# Shaping a minibinder against nicotinamide-nucleotide adenylyltransferase

The target is nicotinamide-nucleotide adenylyltransferase from Euryarchaeota, an enzyme of NAD biosynthesis. The site is a patch of helices and flanking loops, mixing nonpolar and charged side chains.

Target sequence: MSRGLFIGRFQPFHNGHYNAIKDILKMEDEVIICVASSQLSYTISNPFSSGERIEMILRSIKEMRDRVIILSTPNIESNSLWVENIIDTFPSFDKVYTNNTLVRLLWEKRGYKVSEVKFHQKNDFNGTLIRELISLDKKWENLVPVETRKYIQEIGGEKRIKDIVKIEEKLRDGAV

Starting binder, 72 residues: NQSIFIEAWNVIYELRENNPDMDPAELKKKLRKARRKLIKKFKKEGVSEEDLEAVERLFERGERLIDDDEDQ

Computed backbone of the complex, before any changes:
Amino acid sequence: MSRGLFIGRFQPFHNGHYNAIKDILKMEDEVIICVASSQLSYTISNPFSSGERIEMILRSIKEMRDRVIILSTPNIESNSLWVENIIDTFPSFDKVYTNNTLVRLLWEKRGYKVSEVKFHQKNDFNGTLIRELISLDKKWENLVPVETRKYIQEIGGEKRIKDIVKIEEKLRDGAV
Amino acid sequence: NQSIFIEAWNVIYELRENNPDMDPAELKKKLRKARRKLIKKFKKEGVSEEDLEAVERLFERGERLIDDDEDQ
Repeated sequence: MSRGLFIGRFQPFHNGHYNAIKDILKMEDEVIICVASSQLSYTISNPFSSGERIEMILRSIKEMRDRVIILSTPNIESNSLWVENIIDTFPSFDKVYTNNTLVRLLWEKRGYKVSEVKFHQKNDFNGTLIRELISLDKKWENLVPVETRKYIQEIGGEKRIKDIVKIEEKLRDGAV
Repeated sequence: NQSIFIEAWNVIYELRENNPDMDPAELKKKLRKARRKLIKKFKKEGVSEEDLEAVERLFERGERLIDDDEDQ
């Protein structure tokens, strides 16, 4: 039995993430989805809590759920401790899937194989773009799985993001 | 309408990706040039003033948002 590790923030979970999971499961029997920066929420870059991000994933991967383990990890100031904490607290995995150059370096240094995940279109895989479209009140819904869209709307996520942007813009203007 | 925002973001992303060591002031200059060119194109295509303003804001945020570490 083979098991991969897929690391992302999922802010929000989007079609690029969904397609990456499907592609990984063509290569692995199971995948651990690691929700990174789990301690962050209600900021412009991290509007959703880890629990909310896990819910987006769970609702969107129904047919693959028996092959997926969802775990989270907080940021840890030391990158080496961050890697060690994952190794110690997660079930075993034999390969890491990431497009992040630093994450690749960290895991390769520990002897793990690292593979990139294919992005079918680069603009379909951009959490920042999705958050910006939401903040600008522009169409974003087709960039995420339908169950993720429904959940974001259910929790008032669009208003949350717009409110956070307004608050942060006021703080920036006030500091100047 | 969504396509113009995707096109604008791709311009921002490519400029930053292709110029990782560029002086920030020089990069901002390139982004402003790319923004002006793209706005002229969108005006010819009949894009609304509201959407043009939203594209302007996207470029402003692109100048300040450095990473896209959630691209995974």

All structures and binding effects here are computed, not measured. Each design is compared with the parent, the best design so far. Substitutions always refer to the binder.

## The binder's first helix and loops

Neither N1 nor Y13 touches the target steadily. Does N1D/Y13N reduce binding?

Result: No, predicted binding increases, and this design becomes the parent. The binder shifts, N13 grazes target N126, and E14 stops resting against target K122. These small changes do not clearly explain the gain.

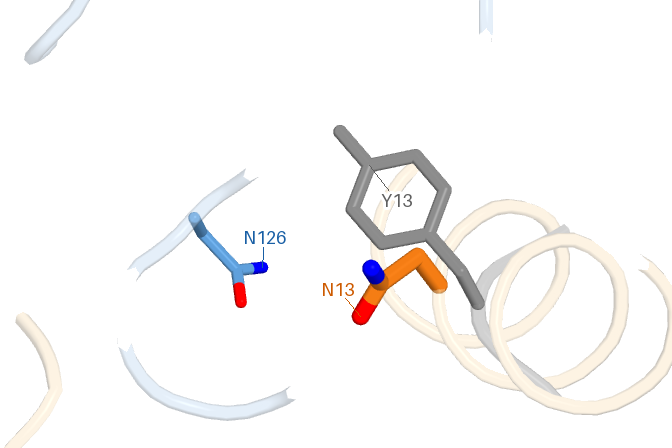
Y13N near target N126, with the old side chain gray, the new one orange and target residues blue. The close-ups each come from a single predicted structure, whose polar contacts are dashed; the discussion ignores those that don't recur across predictions.

Loop residues D21 and M22 also lack steady target contacts. How is binding affected by D21H/M22L?

Result: Negatively, the prediction says. Neither replacement engages the target, so contacts offer no explanation.

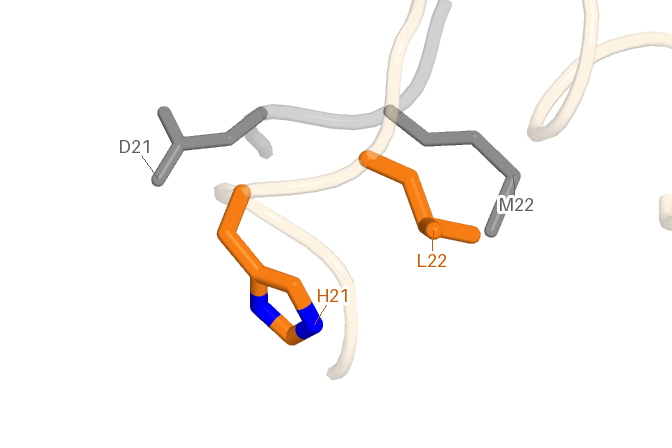
D21H/M22L, with no target residue near enough to draw.

F5 lies against target L133 and K138, and W9 against target T128, L129 and E132. N10 brushes target K122 and N123, while D71 has no steady partner. Which direction does affinity move with F5W/W9Q/N10L/D71S?

Result: Far downward in the model, with no reliable placement of the binder. Enlarging one ring and removing another may spoil the fit, though no substitution is isolated.

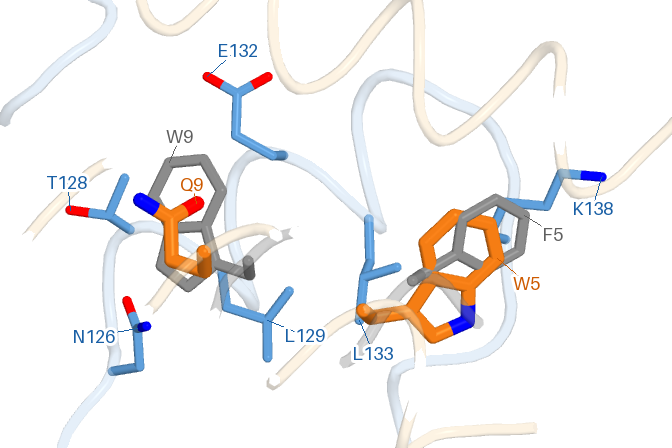
F5W and W9Q among target N126, T128, L129, E132, L133 and K138.

## The third helix and its neighbours

R57 rests on target L136. R61 forms a salt bridge with target E132 and a hydrogen bond with target S135. R57S/R61G: keep or toss, binding-wise?

Result: Toss; predicted binding worsens. S57 still meets L136 and A54 settles against target K138, but G61 hardly reaches E132. Glycine probably leaves that surface uncovered and loosens the helix.

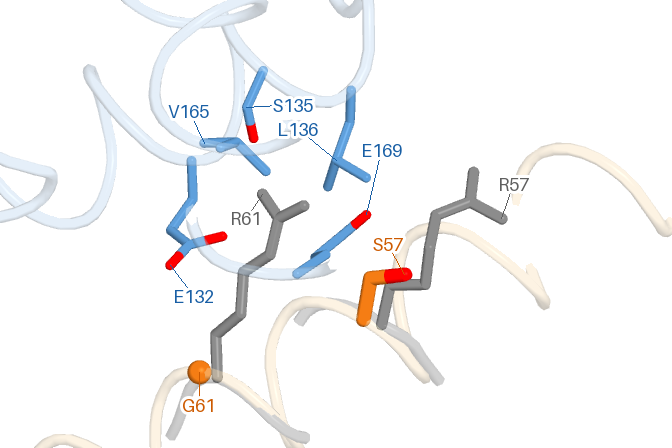
R57S/R61G beside target E132, S135, L136, V165 and E169.

F5 covers target L133 and K138, A54 grazes target L136 and K138, and L65 grazes target T128. R64 pairs with target E168 but sits near the like-charged target R172. Does F5Q/A54F/R64Y/L65K reduce binding?

Result: Yes, predicted binding falls sharply, and the complex becomes uncertain. Losing the ring at 5 or crowding position 54 could be responsible.

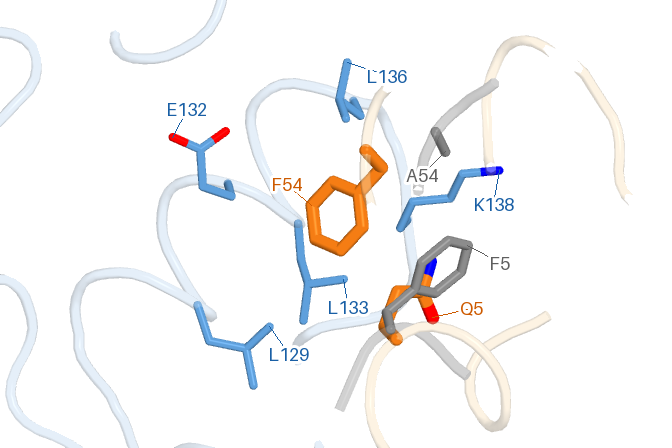
F5Q and A54F near target L129, E132, L133, L136 and K138.

I6 lightly touches target L129, and N10 target K122 and N123. R61 holds target E132 and S135, while E70 hydrogen-bonds to target S45. How is binding affected by I6T/N10D/R61P/E70Q?

Result: Very negatively, by prediction, with no dependable binding geometry. Proline interrupts a helix's backbone hydrogen bonds, making R61P one plausible cause.

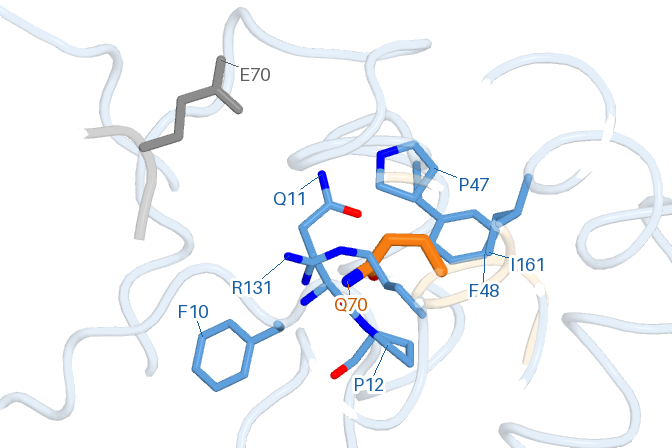
E70Q laid onto the parent's pose, near target F10, Q11, P12, P47, F48 and R131.

E50 makes a salt bridge with target K138, and L58 nestles against target E132 and L136. Which direction does affinity move with E50T/L58N?

Result: Steeply downward in the calculation, which finds no convincing arrangement. Polar asparagine may be a poor replacement for leucine's nonpolar contact, although the salt bridge is removed too.

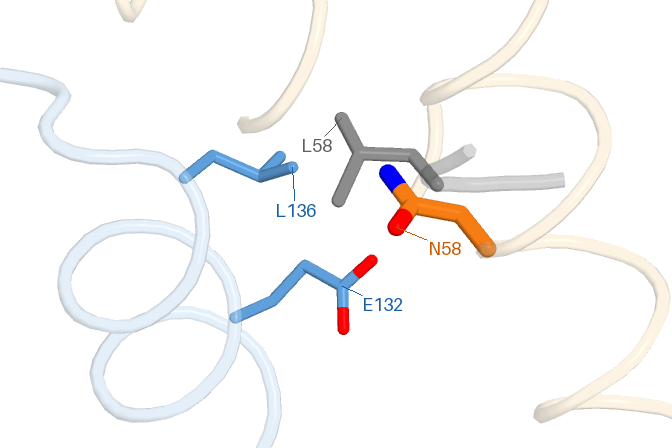
L58N beside target E132 and L136.

Again L58 meets target E132 and L136, while R64 sits between target E168 and R172. L58R/R64K: keep or toss?

Result: Toss; modelled binding is much worse. R58 keeps E132 but loses L136, and K64 has no steady partner. The binder shifts, gaining contacts through Q2, F5 and Q72 but breaking the E50 salt bridge and R57's contact with L136. A long, charged side chain seems ill suited to position 58.

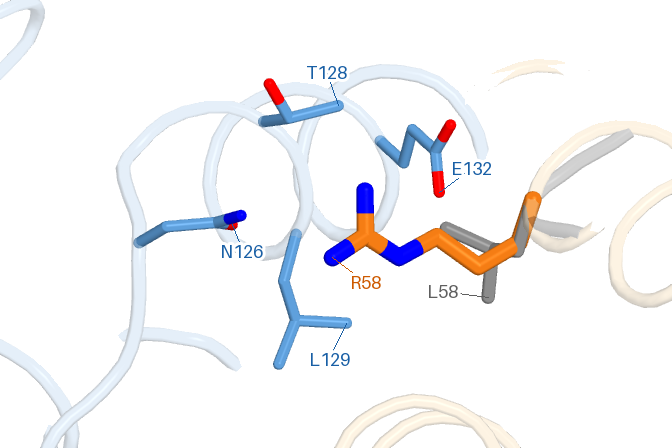
L58R, with the parent laid onto the new pose, near target N126, T128, L129 and E132.

## Around target L129 and the binder's tail

I6 skims target L129, and W9 spreads over target T128, L129 and E132. Does I6T/W9Y reduce binding?

Result: Yes, greatly, according to the model, which cannot place the binder with confidence. Tyrosine may cover too little of tryptophan's footprint, and threonine adds polarity next door.

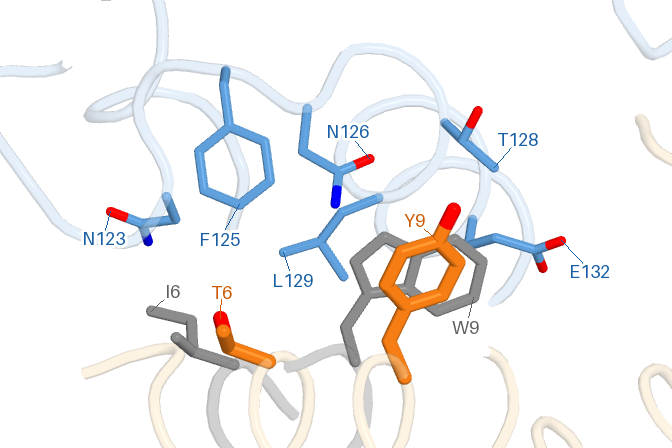
I6T/W9Y near target N123, F125, N126, T128, L129 and E132.

R64 pairs with target E168 near R172, and terminal Q72 just reaches target N100. How is binding affected by R64V/Q72Y?

Result: It isn't, really, in the prediction, so the parent stays. Y72 nestles among target I7, G8, R9, A36, W82 and V103, hydrogen-bonding to target S37 and the backbone of target T98. V64 gives up the salt bridge. The effects may cancel, or the tail's contacts may matter little.

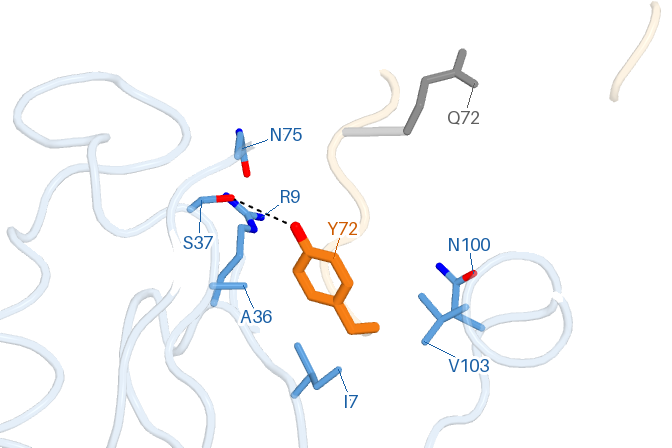
Q72Y, with the parent laid onto the new pose, among target I7, R9, A36, S37, N75, N100 and V103.

N13 grazes target N126, and L58 sits against target E132 and L136. Which direction does affinity move with N13S/L58Y?

Result: Far downward, as computed, leaving the binder's position unresolved. Tyrosine may be too bulky for leucine's place, though N13S could contribute.

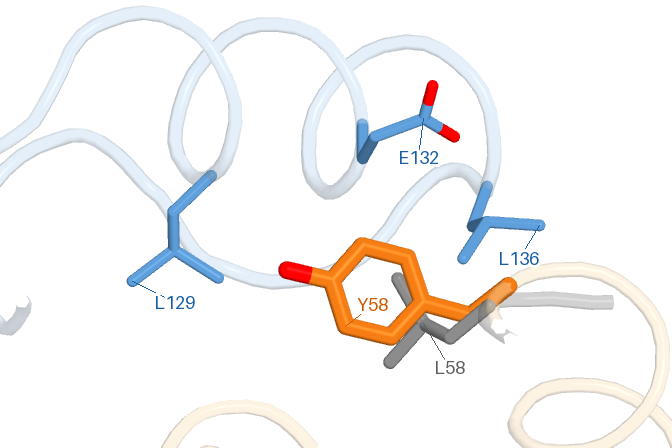
L58Y near target L129, E132 and L136.

## Across the two contacting helices

I6 brushes target L129, and P24 has no steady target contact. E50 forms a salt bridge with target K138, while R61 holds target E132 and S135. I6V/P24A/E50S/R61L: keep or toss?

Result: Keep; predicted binding improves greatly, and this is the new parent. V6 grazes target L129 and L143, S50 hydrogen-bonds to K138, L61 lies against E132, and A24 stays clear. The binder shifts: W9 hydrogen-bonds to the backbone of target F125, N13 leans on that residue, and R64 leaves target R172. Q2 trades its hydrogen bonds for close contact with target N142. Better seating may outweigh the lost salt bridges, but no single substitution can take the credit.

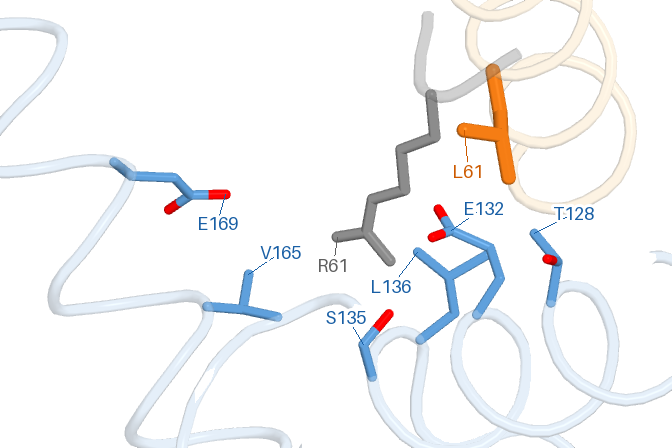
R61L near target T128, E132, S135, L136, V165 and E169.

In this parent, V6 lightly contacts target L129 and L143, and L58 rests on target L129 and E132. Does V6L/L58I reduce binding?

Result: Yes, predicted binding drops. L6 presses against L143, but I58 loses E132, and E17 leaves target F125. Both replacements remain nonpolar, suggesting that shape matters as well.

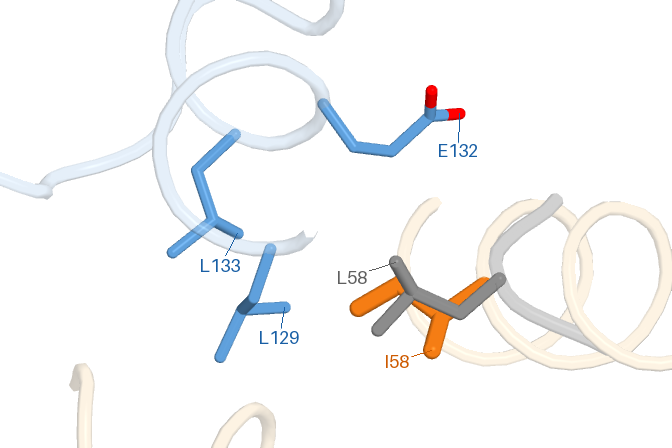
L58I beside target L129, E132 and L133.

F5 covers target L133 and K138, while E17 lies along target F125. How is binding affected by F5E/E17I?

Result: Very negatively in the model. E5 keeps L133 but loses K138, despite their opposite charges. I17 has no steady contact, and Q2 slips off target N142. Charge apparently cannot replace the ring's broad surface, though the loss at F125 may also count.

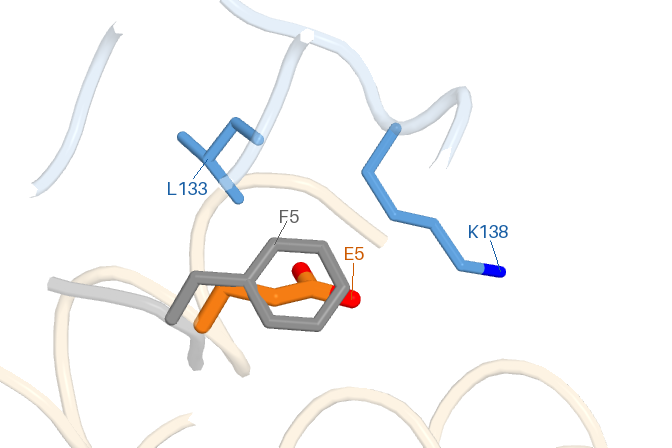
F5E beside target L133 and K138.

Q2 lies against target K139, N142 and L143, and V6 grazes target L129 and L143. E17 meets target F125, and S50 hydrogen-bonds to target K138. Which direction does affinity move with Q2S/V6F/E17S/S50G?

Result: Far downward, by prediction. The binder shifts and F6 leans on L143, but S2 and G50 only skim their partners, and S17 loses F125. Shortening these side chains probably costs more than the added ring supplies.

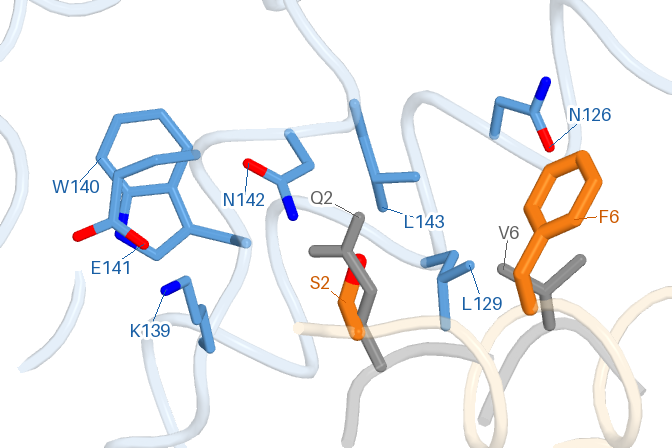
Q2S and V6F near target N126, L129, K139, W140, E141, N142 and L143.

E17 rests on target F125, and A54 on target K138. E17R/A54G: keep or toss?

Result: Toss; computed binding is much worse. R17 finds no steady partner, and G54 merely brushes target L136, although S50 gains a backbone hydrogen bond with K138. Arginine may be repelled by target K122, while glycine removes a contacting methyl group and may weaken the helix.

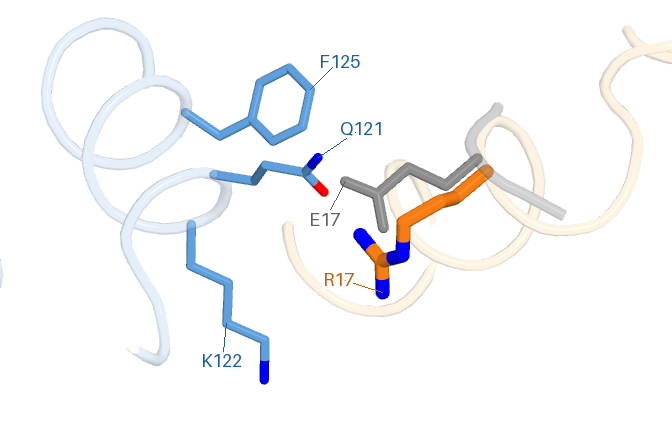
E17R near target Q121, K122 and F125.

## What this target wants

The best design carries N1D/Y13N and I6V/P24A/E50S/R61L. It is predicted to bind far better than the start, with a confidently modelled interface.

Final sequence: DQSIFVEAWNVINELRENNPDMDAAELKKKLRKARRKLIKKFKKEGVSESDLEAVERLFELGERLIDDDEDQ

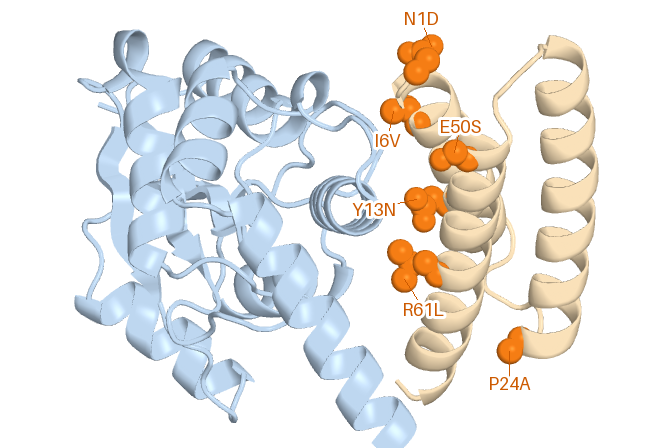
The whole final complex, with the target pale blue, the binder pale orange and side chains that differ from the start as orange spheres.

Substitutions came in groups, so preferences at individual positions are inferences. The predictions favor a nonpolar centre: binder F5 against target L133 and K138, W9 across target F125, T128 and L129, and L58 against target L129 and E132. Every design replacing one of these fares worse. Beside them, compact V6 and helix-friendly A54 and L61 appear to fit.

At the rim, the predictions favor polar side chains that keep their reach. Binder Q2 meets target K139, N142 and L143, while N13, R16 and E17 surround target F125. Binder S50 and D51 offer target K138 a hydrogen bond and a salt bridge.

The predictions argue against charge at binder positions 5 and 58, bulk at 6 and 54, and glycine or proline along the contacting face of the third helix. Extra contacts at the tail bring no clear gain, and salt bridges at 50 and 61 appear dispensable when the helices sit well.